# A minibinder against the bacterial major exported protein

The starting design was a 63-residue minibinder that paired one strand with a β-strand of its target, the bacterial major exported protein, and laid a helix across the neighbouring aromatic surface.

Target sequence: MAGYMKFDGIDGECKDDKHKSWIDVLSFSQAVHQPGGGATGTARRRGDVILDDISVAKLLDKSSPKIAEAVCKGRVFPKVEIELTASYTDAGRVTYYRYELKNVLVTSYAISGATQSEDVPTEDFSLNFEEIKVTYTENDNAGKKKGNIEYSWKVEEGTT

Starting binder: DEVELPITDELLRFFFELYIEALKNPKMSLSYKFDFEKQEFDFNLVEPSEEFLYRLKELLKSQ

Computed backbone of the complex, before any changes:
């Protein structure tokens, strides 16, 4: 299983044939929850959902200075793509989840590493977005694509 | 509680449906992490429906 990420206009160092110059992802996480506060009103939070920023870990690479600059300048990326892949014997590497984030702000950035290690440092950052589209690609037992199921969600400002 | 399972096509389809349900169902909470270095996937649920809880239990038995 492998994850890849692409910022519009920023190249990483990914060598995968289908994701050349993307960014290799070490980990990817998120939370989806209902805000607490049910005692004070009867209808003020109908179906409200908090979709947390996506947290990403990656290795330091040539994209890192540009991402750090974007944080400092408050740059908004029109699109950020994240693809999760699995390996199949006959089909090779196949994408099963695709996340498309719209109007993305990088809201935090942290770098860590061991000073006595020759390993490449890791970086952690968070992605805030206005819209997310998630596509699941269903495959059969041989890894052949059976179809796509997609779902889109827009995080509205001023949602009640 | 937190759930950690081997990654299979069945798990990935179940998680996609779970993710969509969490977006639609204000009573359910979901957190998750894909760790590509360790090849781990874990998630934590709060108040899933009885249907999703049953499906999760069946998935755990059929490893």
């Amino acid at each position: 299983m492998a994850g890849y990420m692409k910022f519009d206009g920023i190249d990483g160092e990914c060598k995968d044939d289908k994701h050349k110059s993307w960014i290799d992802v070490l980990s990817f996480s998120q939370a989806v929850h209902q805000p607490g506060g049910g005692a004070t009103g009867t209808a003020r939070r109908r179906g409200d959902v908090i979709l947390d920023d996506i947290s990403v870990a990656k290795l330091l690479d040539k994209s890192s200075p540009k991402i750090a600059e974007a944080v400092c300048k408050g740059r908004v990326f029109p699109k950020v793509e994240i693809e999760l892949t699995a390996s199949y014997t006959d089909a090779g590497r196949v994408t099963y989840y695709r996340y498309e984030l719209k109007n993305v702000l990088v809201t935090s950035y942290a770098i860590s590493g061991a000073t006595q290690s020759e390993d490449v440092p890791t970086e952690d950052f968070s992605l805030n977005f206005e819209e997310i589209k998630v596509t699941y690609t269903e495959n059969d037992n041989a890894g052949k694509k059976k179809g796509n199921i997609e779902y889109s969600w827009k995080v509205e400002e001023g949602t009640t | 509680d937190e759930v950690e399972l081997p990654i299979t096509d069945e798990l990935l389809r179940f998680f996609f449906e779970l993710y969509i349900e969490a977006l639609k169902n204000p009573k359910m909470s979901l957190s998750y992490k894909f760790d590509f270095e360790k090849q781990e996937f874990d998630f934590n649920l709060v108040e899933p429906s009885e249907e999703f809880l049953y499906r999760l239990k069946e998935l755990l038995k059929s490893q």

Binder Leu30, Tyr32, Phe34 and Phe36 made backbone hydrogen bonds to target Val32, Gln30, Phe28 and Leu26, respectively. The helix covered target Tyr96, Tyr97, Tyr136 and Tyr151. All structures and binding changes here were computed predictions, not measurements. Each round started from the running best, and residues are the binder's unless assigned to the target.

## Round 1: p.Asp9Glu, p.Phe15Gln

In the helix, Asp9 hydrogen-bonded to target Tyr88, and Phe15 lay against target Tyr97. With both substitutions, the complex was predicted to be less stable. Glu9 bonded to target Tyr136 instead, and Gln15 to target Tyr97 and Tyr99, but these bonds apparently did not repay lost aromatic packing.

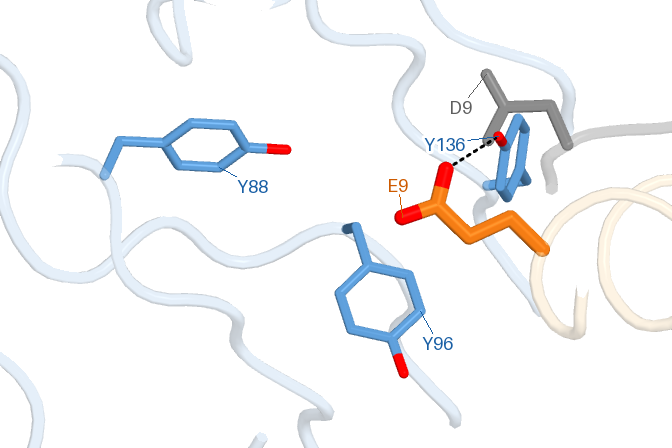
The p.Asp9Glu site, with the old side chain gray, the new one orange, and target Tyr88, Tyr96 and Tyr136 blue. The close-ups each come from a single predicted structure, whose polar contacts are dashed; the description keeps to bonds found in a majority of the models.

## Round 2: p.Phe16Trp, p.Lys24Gly, p.Phe34Leu

Phe16 sat among target Tyr97, Val134, Tyr136 and Ile149, Lys24 touched target Tyr151, and Phe34 met target Met1, Phe28, Leu84 and Tyr97. Predicted affinity went down. Trp16 added target Tyr151, but Gly24 lost it and Leu34 kept only target Phe28. Thinner packing and a glycine-weakened helix may both have contributed.

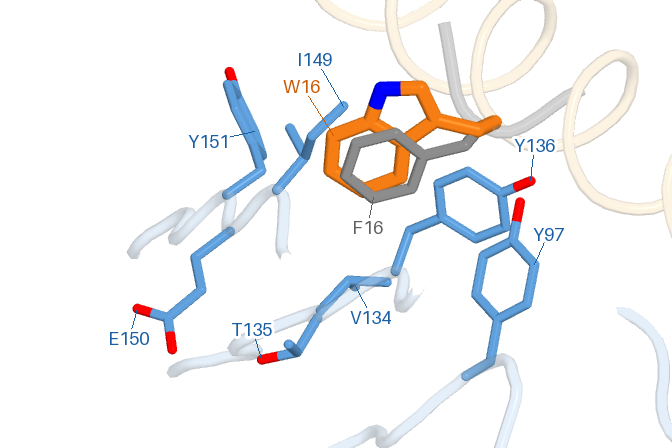
The p.Phe16Trp site with target Tyr97, Tyr136 and Tyr151.

## Round 3: p.Phe16Ile, p.Lys33Arg

Phe16 occupied its tyrosine-lined site, while Lys33, on the strand, rested on target Ser29. The pair was predicted to be roughly affinity-neutral and was not kept. Ile16 retained only target Tyr97 and Tyr136, while Arg33 added a hydrogen bond to target Ser27, possibly offsetting the loss.

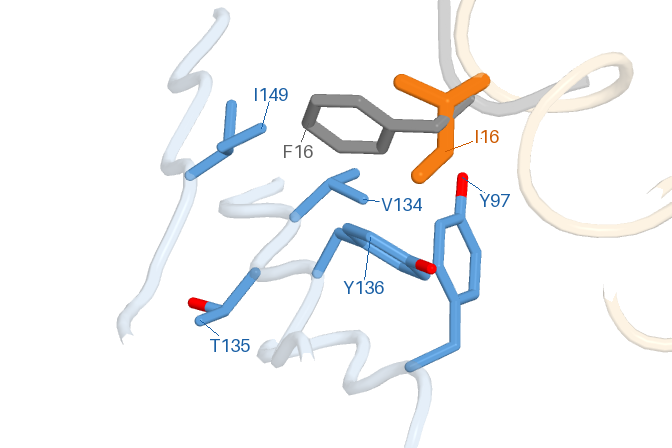
The p.Phe16Ile site with target Tyr97, Val134 and Ile149.

## Round 4: p.Ile7Leu, p.Phe15Gln, p.Pro48Asn

Ile7 touched target Met1 and Phe15 target Tyr97; loop residue Pro48 had no lasting partner. According to the prediction, this variant bound far worse than the running best. It could not be placed reliably, so contacts offered no explanation.

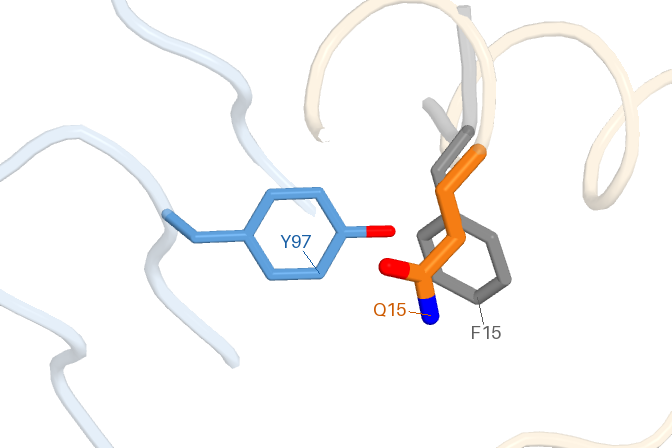
The p.Phe15Gln site beside target Tyr97.

## Round 5: p.Pro26His, p.Tyr32Val, p.Phe34Arg

Pro26 grazed target Gln34, while Tyr32 and Phe34 both leaned on target Phe28. Once all three were changed, the computed outcome was a steep decline, with no dependable binding geometry. Removing two strand aromatics and putting charge in a hydrophobic site were plausible causes.

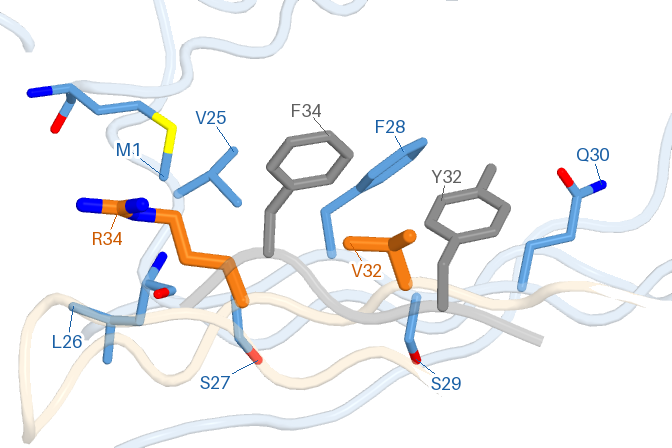
The p.Phe34Arg and p.Tyr32Val sites with target Met1, Phe28 and Gln30.

## Round 6: p.Phe15Asp, p.Ser29Asn, p.Glu37Gln

Phe15, Ser29 and Glu37 contacted target Tyr97, His33 and Leu26, respectively. Given these substitutions, the complex was expected to be much less stable. Its arrangement was uncertain, though a carboxylate would probably be costly to bury against an aromatic surface.

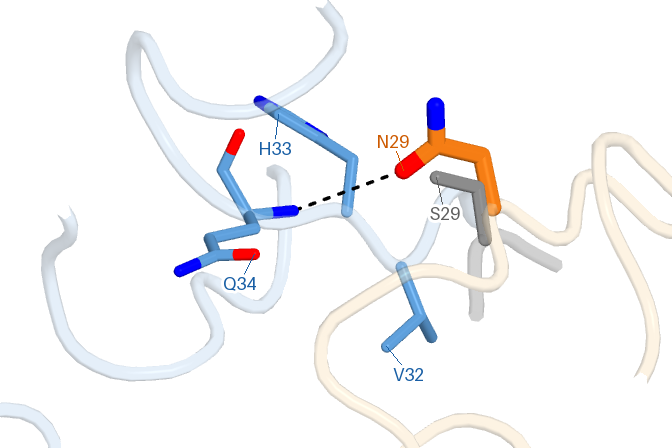
The p.Ser29Asn site with target Val32, His33 and Gln34.

## Round 7: p.Asp9Pro, p.Phe16His, p.Tyr19Val

Along the helix, Asp9 bonded to target Tyr88, Phe16 lay against target Tyr97 and Tyr136, and Tyr19 reached target Gln30, Val32 and Val134. Predicted affinity rose, and all three substitutions were carried forward.

Pro9 nestled against target Tyr88 and Tyr96, and Val19 against target Tyr151. His16 preserved the ring packing while hydrogen-bonding to target Tyr97 and the backbone of target Ile149. A compact polar ring seemed well suited there, and proline often fits the start of a helix, but no substitution was tested alone.

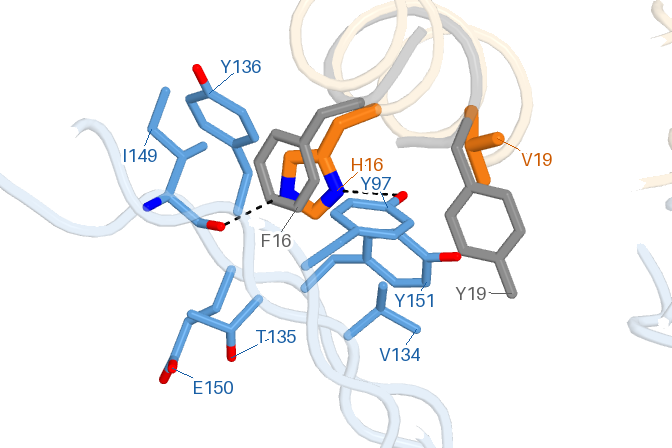
The p.Phe16His and p.Tyr19Val sites with target Tyr97, Ile149 and Tyr151.

## Round 8: p.Leu12Thr, p.Leu30Val

Leu12 now touched target Met1, Leu84, Tyr97 and Tyr136, and Leu30 paired with target Val32. The variant was predicted to bind better than the running best and replaced it. Thr12 hydrogen-bonded to target Tyr96 while staying against the neighbouring tyrosines; Val30 kept the same contacts. The new hydroxyl, valine's preference for strands, or both may have helped.

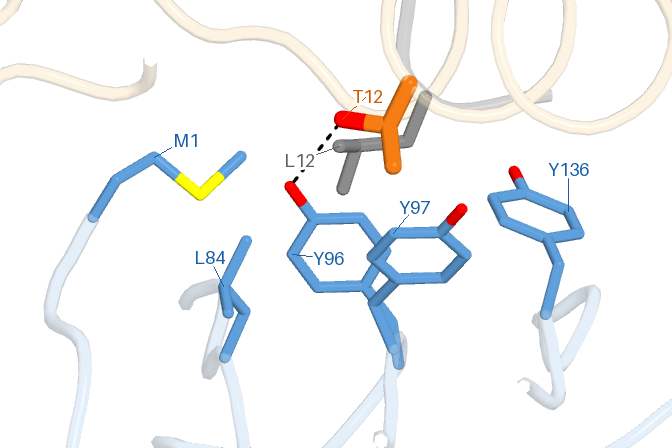
The p.Leu12Thr site with target Tyr96, Tyr97 and Tyr136.

## Round 9: p.Ile7Lys, p.Leu23Asn, p.Pro26Arg

Ile7 met target Met1, Leu23 covered target Leu51, Tyr151 and Trp153, and Pro26 lay against target Gln34 and Gly47. Replacing them brought a sharp decline in predicted binding. No trustworthy pose emerged, but polar side chains probably suited the hydrophobic sites at 7 and 23 poorly.

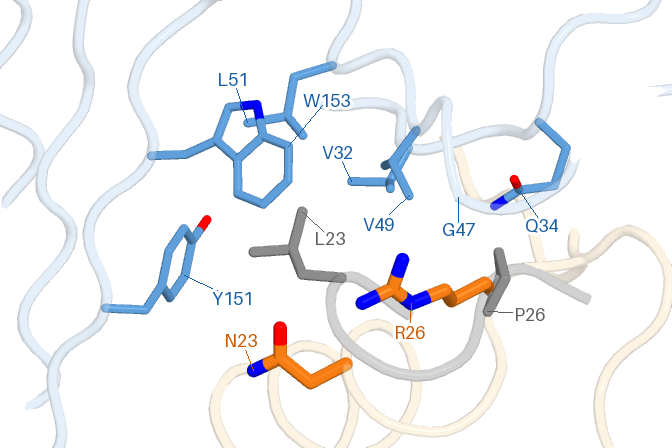
The p.Pro26Arg and p.Leu23Asn sites with target Gln34, Leu51 and Trp153.

## Round 10: p.Pro9Glu, p.His16Ala, p.Val30Leu

Pro9 touched target Met1 and Tyr96, His16 bridged target Tyr97 and Ile149, and Val30 paired with target Val32. With these substitutions, the modelled complex was far less stable. Glu9 gained a bond to target Tyr88 and Leu30 kept its contacts, but Ala16 touched only target Tyr97. Losing the imidazole seemed the likeliest cause.

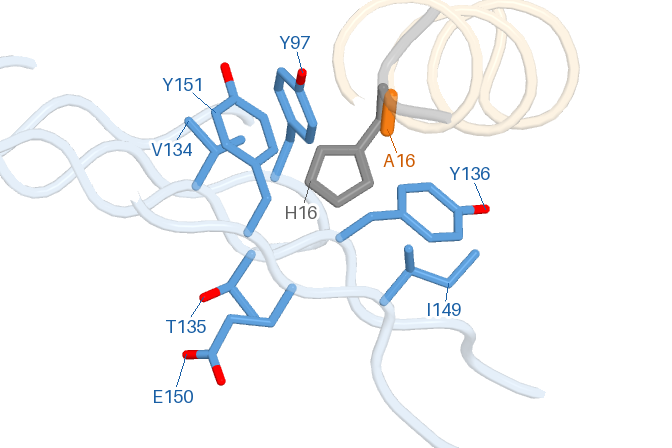
The p.His16Ala site with target Tyr97, Tyr136 and Ile149.

## Round 11: p.Ile7Leu, p.Lys27Gly

Both residues lay in loops, Ile7 against target Met1 and Lys27 just reaching target Gln34. Predicted affinity fell. Leu7 kept its contact, and Gly27 and Met28 gained backbone bonds to target Gln34, while some nearby packing was lost. These mixed changes did not clearly explain the drop.

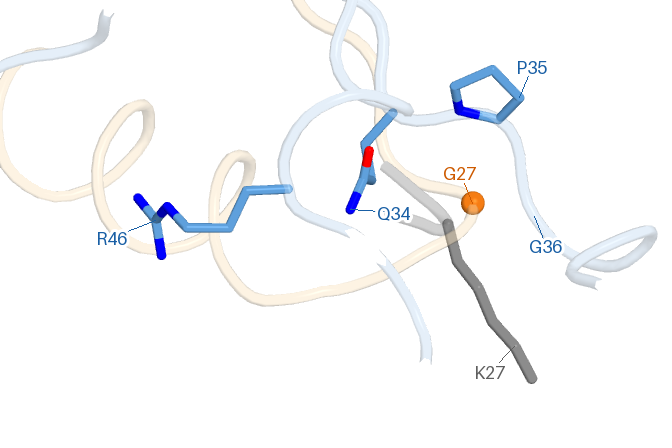
The p.Lys27Gly site with target Gln34, Pro35 and Gly36.

## Round 12: p.Arg13Asp, p.Ser29Asn, p.Tyr32Phe

Arg13 formed a salt bridge with target Glu138, Ser29 touched target His33, and Tyr32 hydrogen-bonded to target Gln30 and Tyr99. The prediction marked this set as strongly affinity-reducing and left the pose unresolved. Reversing the charge beside target Glu138 was a likely contributor.

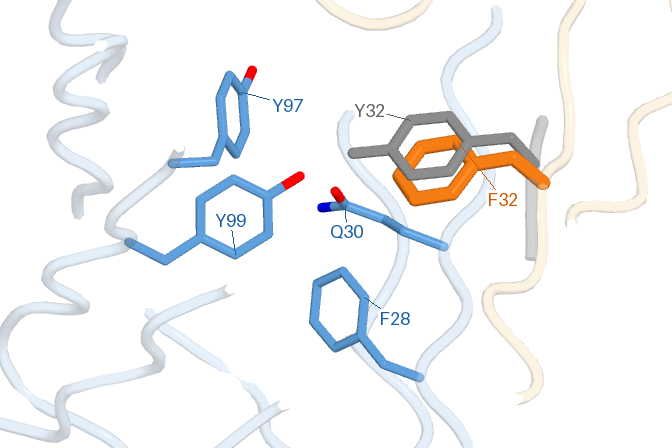
The p.Tyr32Phe site with target Phe28, Gln30 and Tyr99.

## Round 13: p.Pro26Val, p.Tyr32Phe, p.Lys33Glu

The Pro26 backbone bonded to target Gln34, the Tyr32 hydroxyl engaged target Gln30 and Tyr99, and Lys33 rested on target Ser29. In the prediction, the variant bound better than the running best, and all three substitutions were kept.

Val26 only brushed target Gln34, Phe32 retained backbone pairing without the hydroxyl bonds, and Glu33 stayed on target Ser29. Elsewhere, Ala22 gained a backbone bond to target Gln34, and Pro9 settled against target Tyr136. The substituted residues' contacts did not explain the gain; the binder may have seated itself slightly differently.

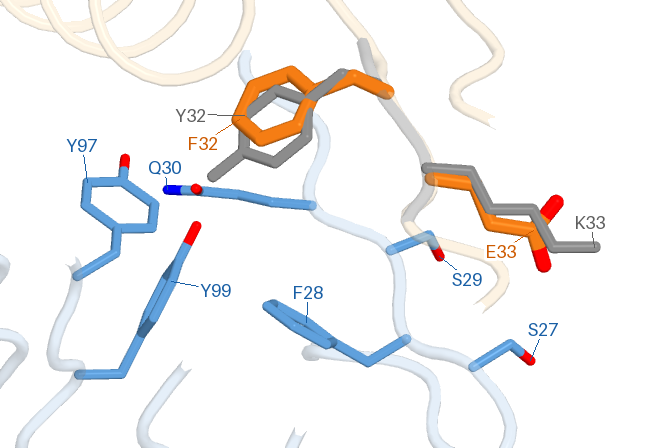
The p.Tyr32Phe and p.Lys33Glu sites with target Ser29, Gln30 and Tyr99.

## Round 14: p.Lys27Gly, p.Phe32Tyr, p.Gln39Asp

Lys27 leaned on target Pro35, Phe32 paired with target Gln30, and Gln39 bonded to the backbone of target Met1. The computed result of changing them was a large decline in binding. Gly27 and Tyr32 added hydrogen bonds, while the shorter Asp39 almost lost target Met1. That loss or the returning hydroxyl could have been responsible.

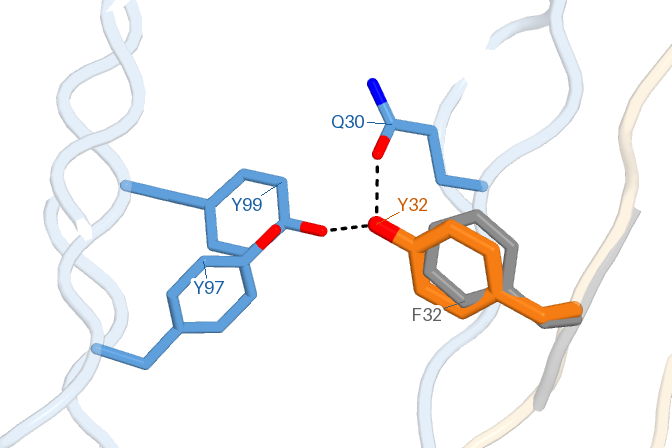
The p.Phe32Tyr site with target Gln30, Tyr97 and Tyr99.

## Round 15: p.Phe15Gln, p.Val26Pro, p.Glu33Lys

Phe15 by now had no persistent target contact, Val26 skimmed target Gln34, and Glu33 touched target Ser29. The substituted complex was predicted to be much less stable. Gln15 bonded to target Tyr97, Pro26 and Lys33 kept the same partners, and Val19 lost target Val32. The cause was unclear, although Phe15 may have supported the binder's own fold.

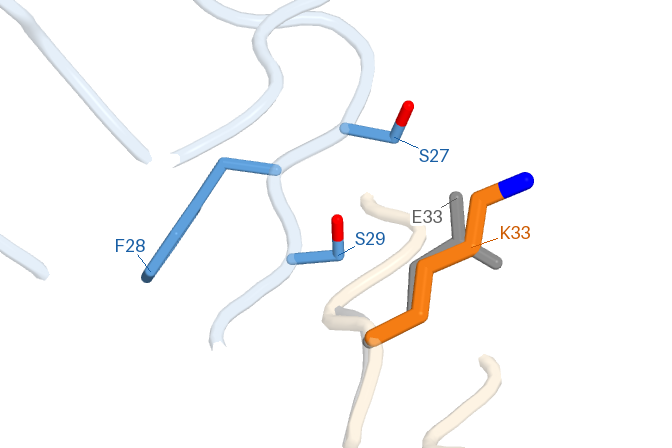
The p.Glu33Lys site with target Ser27, Phe28 and Ser29.

## Round 16: p.Phe32Tyr, p.Glu33Lys

Phe32 and Glu33 lay against target Gln30 and Ser29, respectively. Predicted affinity dropped steeply when both reverted. Tyr32 regained its hydroxyl bonds and Lys33 added target Ser27, but Pro9 lost its packing against target Tyr136 and Leu23 left target Val49. Because Val26 remained, the strand pair probably drove the gain in round 13, though their separate shares stayed unknown.

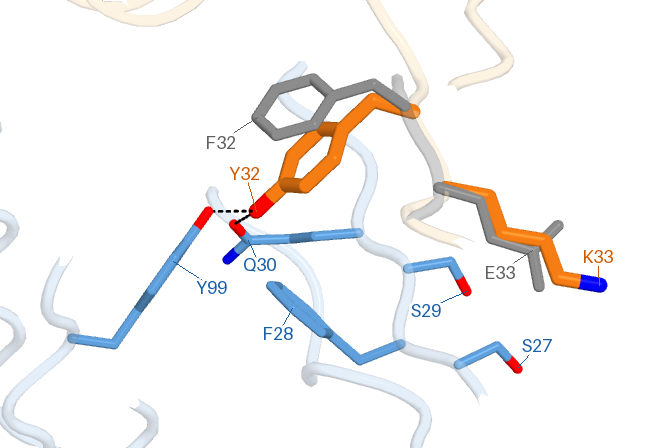
The p.Phe32Tyr and p.Glu33Lys sites with target Ser27, Gln30 and Tyr99.

## Round 17: p.Thr12Val, p.Glu33Ile, p.Phe36Arg

Thr12 bonded to target Tyr96, Glu33 touched target Ser29, and Phe36 filled a pocket including target Met1, Val25, Phe28 and Leu84. The set was computed to be strongly affinity-reducing. Val12 lost the hydrogen bond, Ile33 made only glancing contact, and Arg36 traded most of the pocket for a salt bridge to target Asp24, probably a poor exchange.

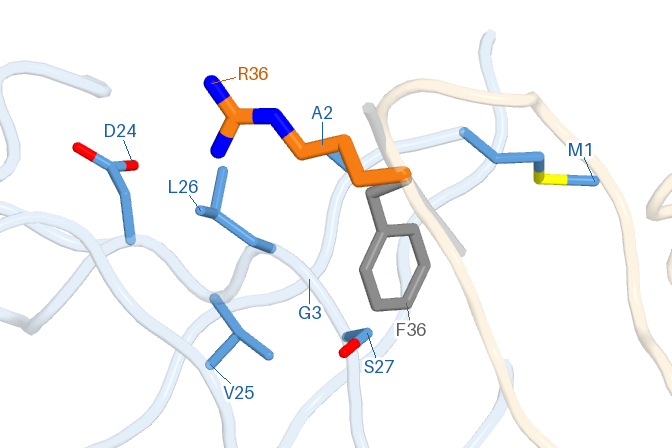
The p.Phe36Arg site with target Met1, Asp24 and Leu26.

## What this target wants

The best design came from round 13 and was predicted to bind far better than the start, with a confidently modelled interface. It carried p.Asp9Pro, p.Leu12Thr, p.Phe16His, p.Tyr19Val, p.Pro26Val, p.Leu30Val, p.Tyr32Phe and p.Lys33Glu.

Final binder: DEVELPITPELTRFFHELVIEALKNVKMSVSFEFDFEKQEFDFNLVEPSEEFLYRLKELLKSQ

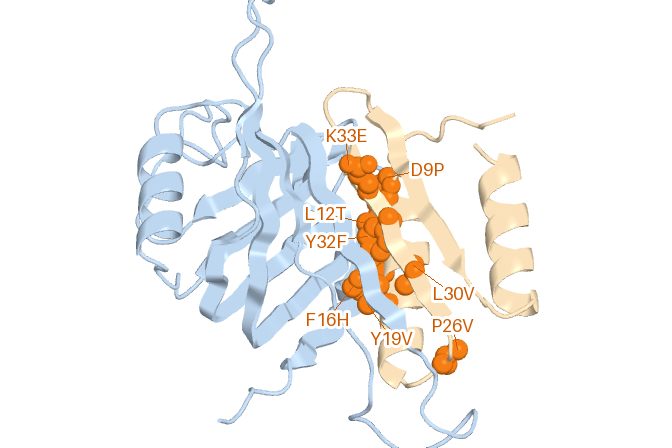
The final complex, with the target pale blue, the binder pale orange, and side chains that differ from the start as orange spheres.

The predictions favored a binder strand and its flanking loop paired along target Leu26 to Gln34, with Phe32 and Glu33 together and large hydrophobic rings at 34 and 36. On the helix facing the target's tyrosines, they favored compact residues at 9 and 19, a small hydroxyl side chain at 12 and a hydrogen-bonding ring at 16, alongside a positive charge at 13 and a hydrophobe at 23.

Substitutions always came in groups, so these preferences remain inferences. The predictions argued against polar replacements for Phe15 or Leu23, stripping position 16 to alanine, an acid facing target Glu138, and arginine at 34 or 36. Extra hydrogen bonds were generally not favored when they came at the expense of hydrophobic packing.